# Substitutions in a minibinder designed against AlkB

The target was the bacterial alpha-ketoglutarate-dependent dioxygenase AlkB.

Target sequence: MTASIFSNGARLLEDFLDTVEETAWLQAIDTSEWSHEIGRRVQHYGFRYDYSRRTAGRAAPAAPFPAWARTAATRLEEHFGGATPEQCIVNEYLPGQGIGMHADADAFGPIVVSVSLATDWPMRFRPRYGQAYSRDGLPGDEVVTLPVRSALVLTGAARTRWMHGIDRRDTAGERHRRVSATFRTLT

Starting binder sequence: MYADLTPEEKERNKEYFLEHYEEYLEIMRRLAAGDPSIDLDDVIDYAGLMQADLAVMKKNFGLTDEDLR

Computed backbone of the complex, before any changes:
């Protein structure tokens, strides 16, 4: 039996936002400046992630958190062990765009929360190879549709011993974009 | 601990890894061939993770260069 990421430290908080909040967040996001430094559009808040070097740190400031992100960060403290997330990256995925399987960089803290907006979107999860829990059976991919207005919380094994990504094959019929806002602390 | 795994468990983990390593090699071949459906930004973190876990498989699960052929 293949282990689930949800038995390994992931939680999905459905209806983390209501529709009014989602609309307000998307309006604020879409009227803010986008970076085009990679193939998909991104916005950095708090501290910048350097995609060329795959690094982040307090020496690389970004725009301050807008009001929606500050409100979200305070709301998320209970999921960050009482810490306030201090970095947020907004990602836009157009039809045909994805992100390869990865675990978030070690520069970020032990907990990551990603809020899904605009369109329900499949995300693929896979245990990293050779991790201790793999004795429970042959691990396989788990594809989960992340609902709009949900928050995916990655802790423990889900944060460090699982990888996640957006596979273009899983989104082949999508006609609309996904937007995510991903919150982190720095180590 | 990896030492707690039976030889059969280790072998199953090697087989699972090798199946996904083949998938990874195909992605990298398509990238090198200029396939427009493959973007370096999509795969660069996966490549790094795959290489790190390959080292774990060699060190702890007995994966050999022969297995990769």
């Amino acid at each position: 039996m293949t282990a689930s990421i949800f038995s390994n430290g992931a939680r999905l908080l459905e209806d983390f936002l209501d529709t009014v909040e989602e609309t307000a967040w998307l309006q604020a996001i879409d009227t803010s400046e986008w970076s085009h430094e990679i193939g998909r559009r991104v916005q950095h808040y708090g501290f910048r992630y350097d995609y060329s070097r795959r690094t982040a740190g307090r020496a690389a400031p970004a725009a301050p958190f807008p009001a929606w992100a500050r409100t979200a960060a305070t709301r998320l403290e209970e999921h960050f062990g009482g810490a306030t997330p201090e970095q947020c990256i907004v990602n836009e995925y157009l039809p045909g765009q994805g992100i390869g399987m990865h675990a978030d960089a070690d520069a970020f803290g032990p907990i990551v929360v990603s809020v899904s907006l605009a369109t329900d979107w499949p995300m693929r999860f896979r245990p990293r190879y050779g991790q201790a829990y793999s004795r429970d059976g042959l691990p396989g991919d788990e594809v989960v549709t992340l609902p709009v207005r949900s928050a995916l919380v990655l802790t423990g094994a889900a944060r460090t011993r699982w990888m996640h990504g957006i596979d273009r094959r899983d989104t082949a019929g999508e006609r609309h974009r996904r937007v995510s806002a991903t919150f982190r602390t720095l180590t | 601990m990896y030492a707690d795994l039976t030889p059969e468990e280790k072998e199953r983990n090697k087989e699972y890894f090798l199946e996904h390593y083949e998938e990874y090699l195909e992605i990298m071949r398509r990238l090198a061939a200029g396939d427009p459906s493959i973007d370096l930004d999509d795969v660069i973190d996966y490549a790094g993770l795959m290489q790190a876990d390959l080292a774990v498989m060699k060190k702890n699960f007995g994966l050999t260069d022969e297995d990769l052929r």

All structures and binding effects were predicted by computation, and none was measured.

## Design 1: D42->A

Introducing D42->A into the starting binder, the first template, decreased its predicted affinity. In helix 2, D42 had formed a salt bridge with target R168 and a backbone hydrogen bond with target G100. With alanine, no reliable binding mode emerged, suggesting that the carboxylate helped anchor the helix. The template kept D42.

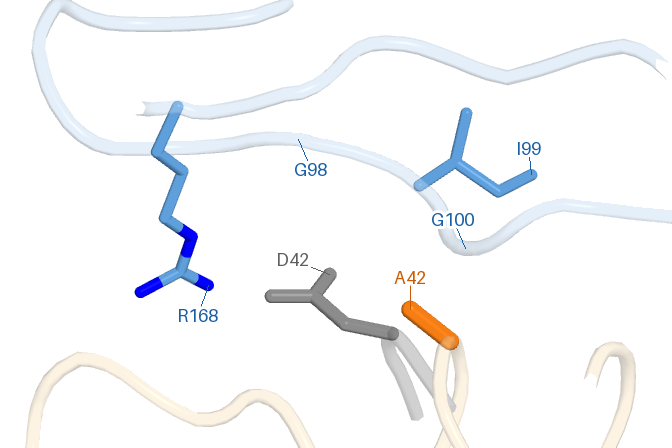
D42->A overlaid on the template's pose, with the old side chain gray, the new one orange, and target residues including G100 and R168 blue. Only one of the repeated predictions is pictured each time, with dashes for its possible hydrogen bonds; some don't hold up in repeat predictions, and the text doesn't count them.

## Design 2: Y16->R and H20->N

With Y16->R and H20->N in helix 1, predicted affinity improved over the template. Y16 had rested against target Y129 and P139, whereas R16 lay against target P127 and Y133 and hydrogen-bonded to the P139 backbone. N20 kept the histidine's contact with target R126, exchanged Y129 for M163, and hydrogen-bonded to the target backbone at P127. The new backbone bonds plausibly helped, although neither substitution was tested alone. This design became the template.

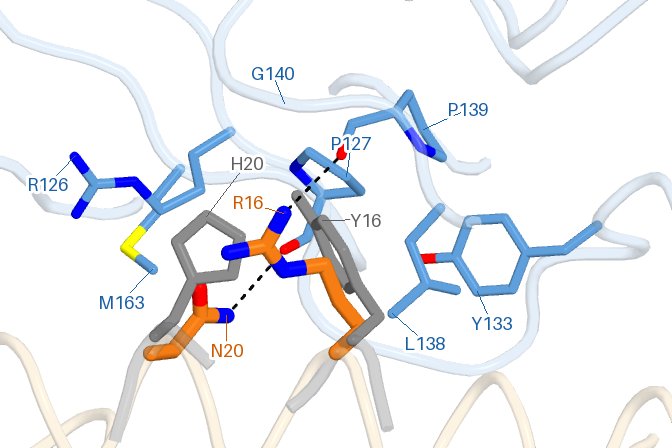
Y16->R and H20->N near target R126, P127, Y133 and P139, with the old binder overlaid on the new pose.

## Design 3: N13->I and D45->N

As long as N13->I and D45->N were included, the binder was predicted to fall far short of the template. In helix 1, I13 still touched target Y129 and Y133 but lost the asparagine's hydrogen bonds to the backbone of target G130 and Q131. In helix 2, N45 replaced a salt bridge to target R54 with a hydrogen bond. The binder also shifted. Either loss could have been responsible, and neither substitution was kept.

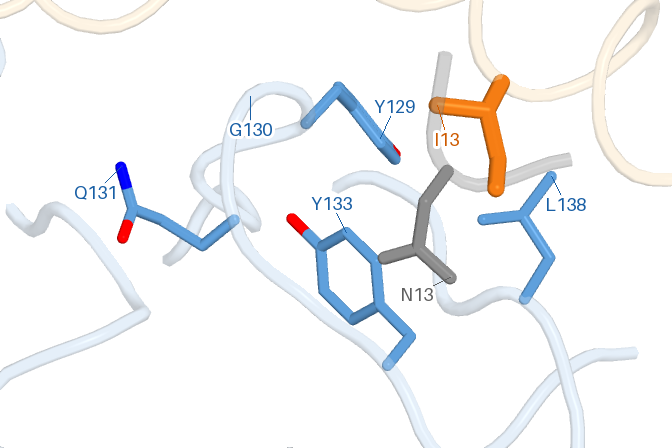
N13->I beside target Y129, G130, Q131 and Y133.

## Design 4: D41->N

The D41->N variant was expected to bind about as tightly as the template. This helix 2 residue kept its backbone hydrogen bond to target R54, while its side chain traded a salt bridge to that arginine for a hydrogen bond. A neutral polar group apparently sufficed here. The template was unchanged.

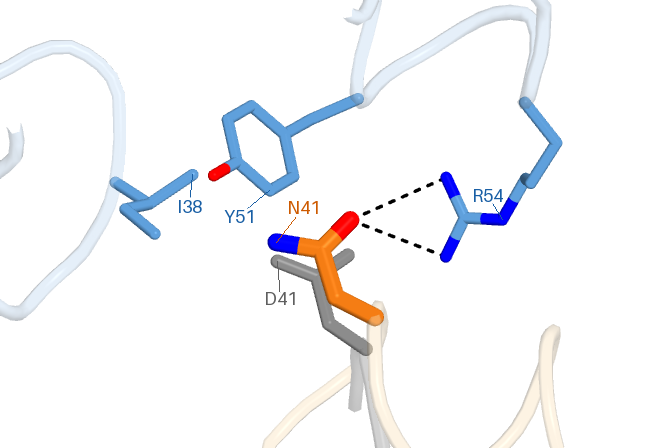
D41->N with target I38, Y51 and R54.

## Design 5: L49->A

Introducing L49->A greatly decreased predicted affinity. From helix 2, L49 had nestled against target H102 and M163, and the alanine variant could not be placed with confidence. A methyl group was probably too small to fill that nonpolar contact, and L49 stayed.

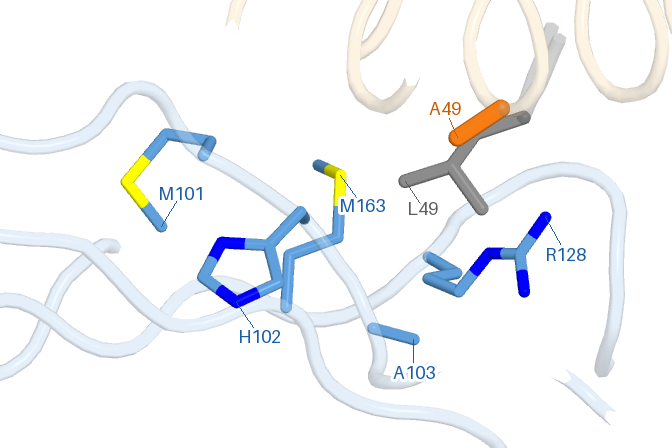
L49->A facing target H102, A103 and M163.

## Design 6: D53->G

With D53->G, predicted affinity diminished sharply versus the template. D53, in helix 2, had formed a salt bridge with target R128 and lain against target Y129. Glycine gave no dependable pose and was rejected. It removed the charge pairing and may also have destabilized the helix.

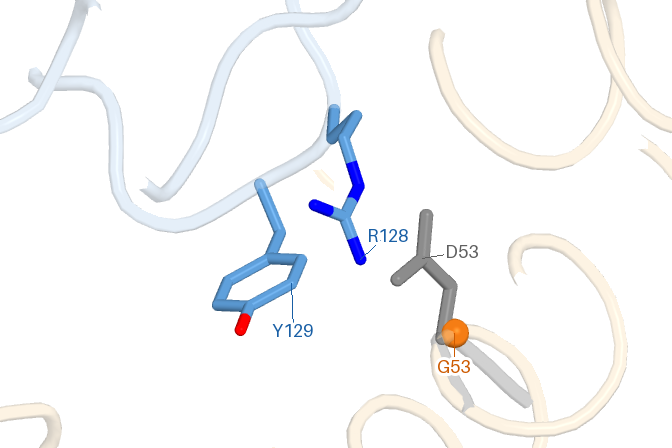
D53->G overlaid on the template's pose, beside target R128 and Y129.

## Design 7: D45->E

Carrying D45->E, the binder was predicted to track the template closely. Glutamate preserved the salt bridge with target R54 and reached target H102, while binder N13 lost its packing against target Y129. The site seemed to accept an acid of either length. The template kept D45.

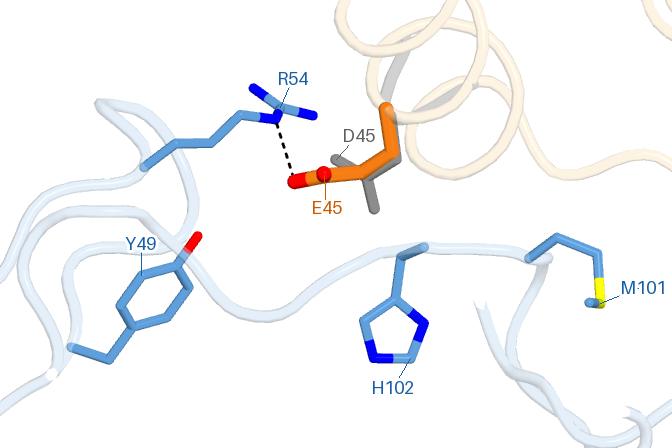
D45->E near target R54 and H102.

## Design 8: D39->E

The D39->E variant was expected to bind more tightly than the template. D39, in the loop before helix 2, had made no stable contact with the target, whereas E39 formed a salt bridge with target R168. The extra methylene presumably brought the same charge within reach of the arginine. This design became the template.

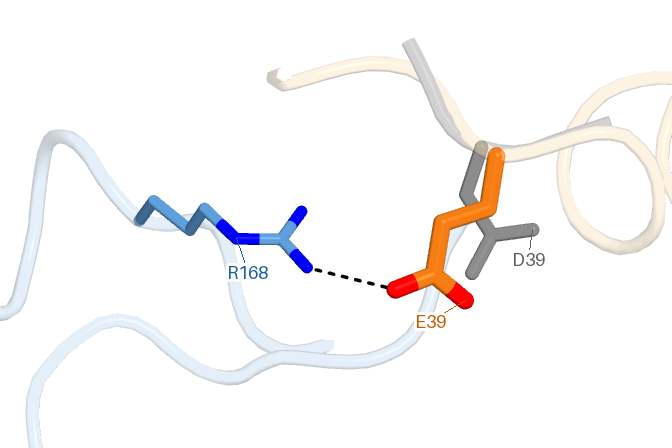
D39->E with target R168.

## Design 9: F61->Y

Introducing F61->Y left predicted affinity essentially unchanged. F61, in helix 2, had only grazed target G130, and tyrosine hydrogen-bonded to that residue's backbone. Binder N13 gained a contact with target Q131, but binder R12 lost its hydrogen bond to the backbone of target S134. These changes may have offset one another, and the substitution was not kept.

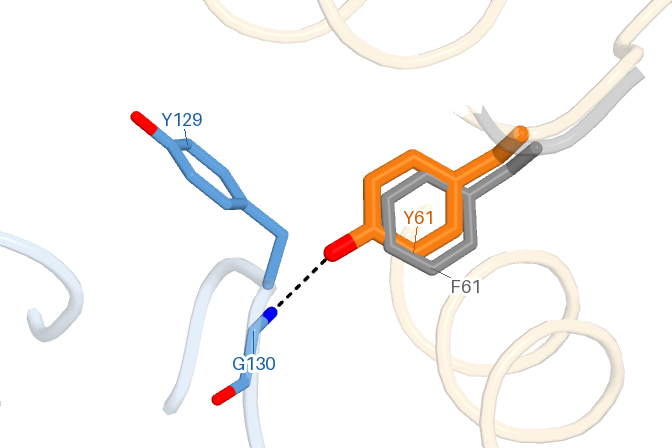
F61->Y beside target Y129 and G130.

## Design 10: I44->D

With I44->D, predicted affinity diminished versus the template. I44, in helix 2, had leaned on target R54. Aspartate hardly reached that residue, and binder D41 lost its salt bridge to it. With binder D41 and D45 already nearby, nonpolar contact along the arginine was probably more useful than another acid. I44 stayed.

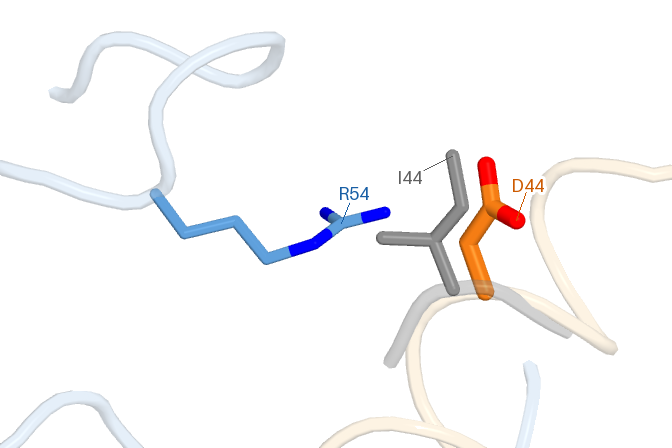
I44->D next to target R54.

## Design 11: N13->G

As long as N13->G was included, the binder was predicted to underperform the template by a wide margin. Glycine lost the hydrogen bonds to the backbone of target G130 and Q131 and merely brushed that loop. Binder L5 and E9 also lost contact with target A132, and new hydrogen bonds from binder Y2 and N20 did not compensate. The asparagine, which was retained, appeared to fasten helix 1 to the loop, although glycine may also have weakened the helix itself.

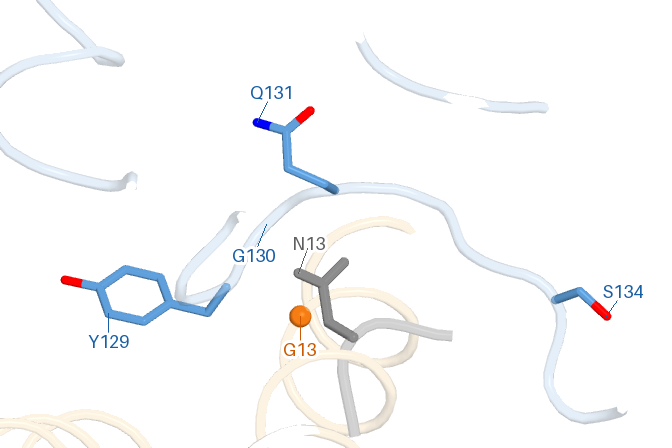
N13->G near target Y129, G130 and Q131.

## Design 12: I44->L

The I44->L variant was expected to bind about as tightly as the template. Leucine lay against target R54 as isoleucine had, and binder R12 gained a contact with target L138. Either aliphatic shape seemed adequate, and the template was unchanged.

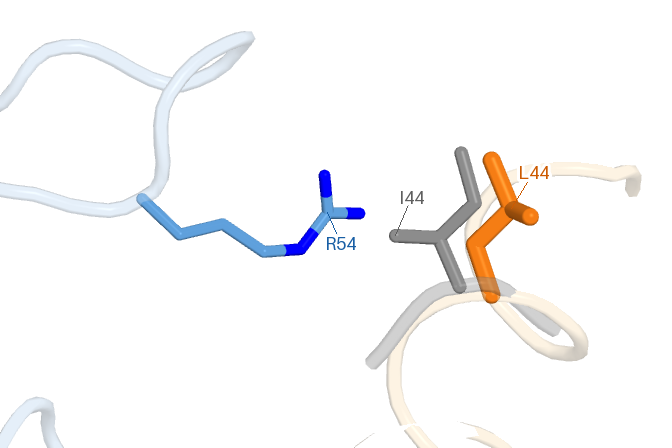
I44->L next to target R54.

## Design 13: D42->E

Introducing D42->E decreased predicted affinity. Glutamate still touched target G100 but lost the aspartate's hydrogen bond to its backbone. Because the charge was conserved, the position of the carboxylate probably mattered. The template kept D42.

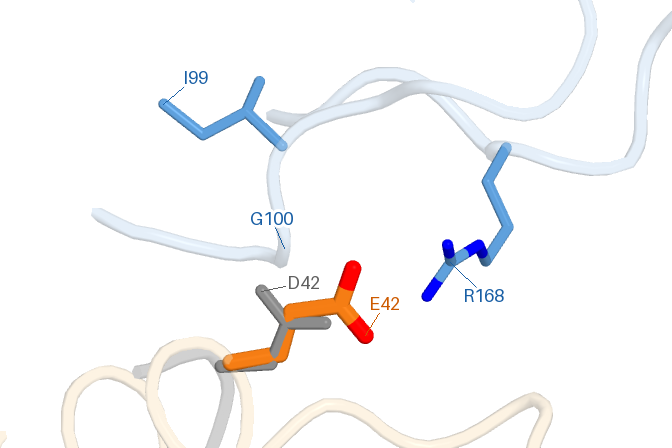
D42->E with target I99, G100 and R168.

## Design 14: D45->F

With D45->F, predicted affinity fell far below that of the template. The ring contacted target R54 and H102, but the salt bridge to R54 was gone. Since glutamate had been tolerated, this pointed to a need for negative charge that aromatic packing could not meet. D45 stayed.

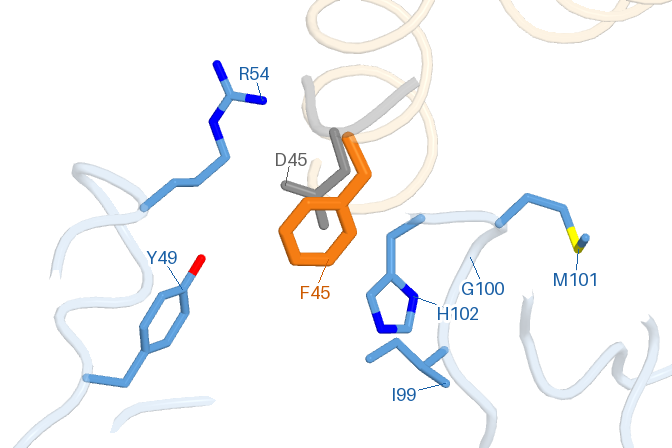
D45->F among target R54, M101 and H102.

## Design 15: E9->F and N13->W

Carrying E9->F and N13->W, the binder was predicted to trail far behind the template. In helix 1, F9 contacted target R135 in place of A132. W13 lay across target Y129, G130 and A132 without the asparagine's hydrogen bonds, and binder Y2, L5 and R12 also lost contacts. This fitted the other N13 replacements, although the share due to F9 was unresolved. Both substitutions were dropped.

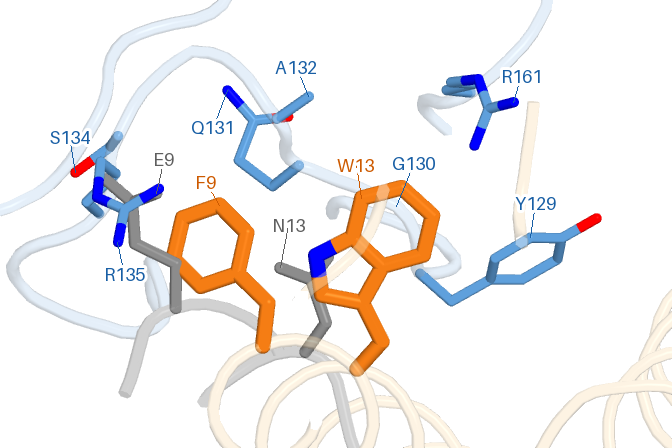
E9->F and N13->W near target Y129, G130, A132 and R135.

## Design 16: A52->K

The A52->K variant was expected to bind more tightly than the template. A52, in helix 2, had made only marginal contact with target R128, whereas lysine formed a salt bridge with target D106. The long, positive side chain likely helped by engaging an acid that alanine could not reach. This design became the template.

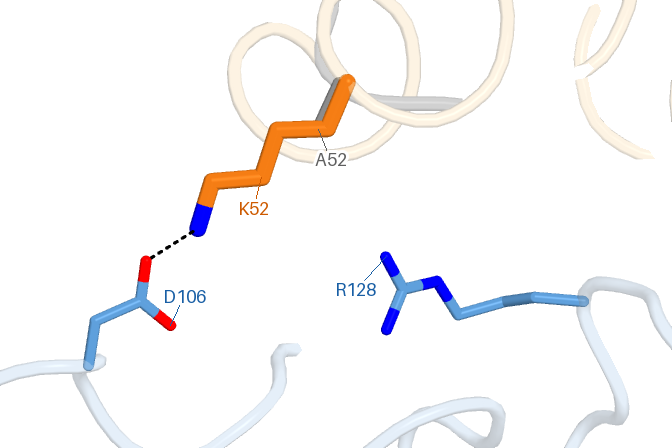
A52->K with target D106 and R128.

## Design 17: E19->S and D53->R

Introducing E19->S and D53->R greatly decreased predicted affinity. E19, in helix 1, had only skimmed target L138, while D53 had paired with target R128. No convincing pose remained. Repulsion between binder R53 and target R128 was a plausible cause, though the substitutions were not separated. Neither was kept.

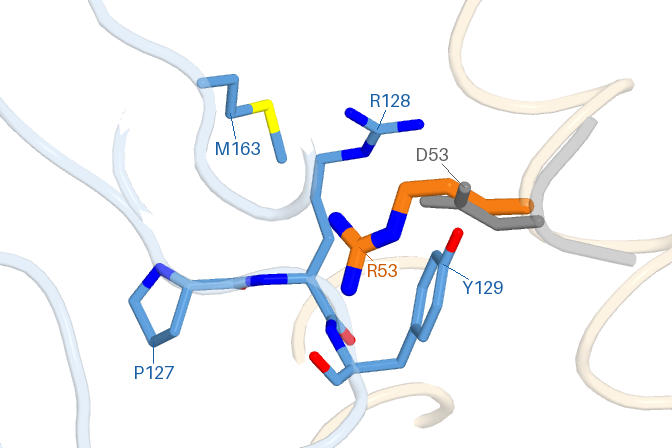
D53->R overlaid on the template's pose, near target R128 and Y129.

## Design 18: Y2->Q and L49->V

With Y2->Q and L49->V, predicted affinity diminished steeply versus the template. Y2, in the N-terminal loop, had touched target Y129 and G130, whereas Q2 met target Y133. V49 kept target M163 but exchanged H102 for R128. The binder shifted, rearranging the contacts of helix 1. Shortening L49 may again have been costly, but Q2 could also have contributed. Both substitutions were rejected.

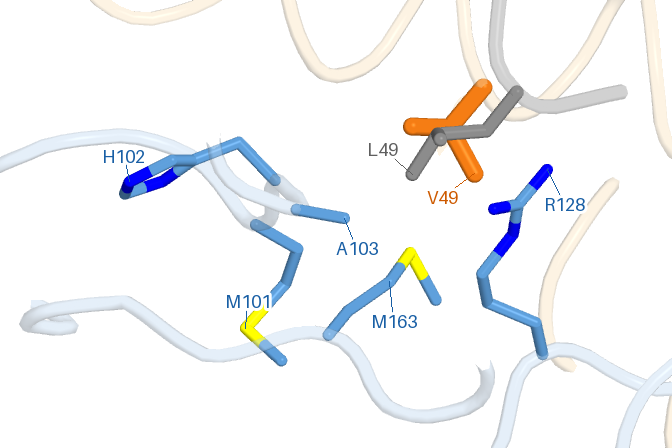
L49->V facing target H102, R128 and M163.

## The final design

Design 16 was the best overall. It carried Y16->R, H20->N, D39->E and A52->K, and was predicted to bind far better than the starting binder, with a confidently modelled interface.

Final binder sequence: MYADLTPEEKERNKERFLENYEEYLEIMRRLAAGDPSIELDDVIDYAGLMQKDLAVMKKNFGLTDEDLR

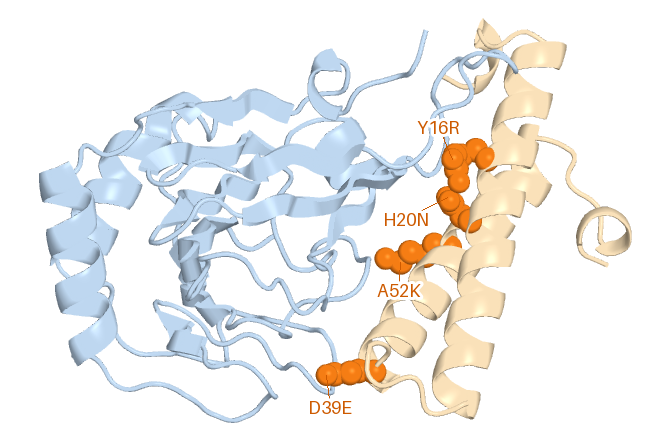
The final complex, with the target pale blue, the binder pale orange, and side chains that differed from the start as orange spheres.

## What the predictions favored

Against this largely basic, loop-rich surface, the predictions favored well-placed complementary charges. Binder position 45 suited either acid opposite target R54, and position 53 suited aspartate opposite target R128. Length appeared to matter, with glutamate preferred at binder position 39 to reach target R168, but aspartate at 42 to bond to the backbone of target G100. Lysine at binder position 52 matched target D106.

Helix 1 fared best with side chains that hydrogen-bonded to the target backbone, namely N13 and the jointly introduced R16 and N20. In helix 2, the predictions favored leucine at 49 against target H102 and M163, and an aliphatic residue at 44 against target R54. Binder Y46 contacted target M101, R126 and M163 but was never varied.

The predictions argued against shrinking L49, replacing N13 with glycine or a hydrophobic residue, removing the acids at 42, 45 or 53, and adding an acid at 44. New packing did not appear to repay the loss of the polar contacts at binder positions 13 and 45.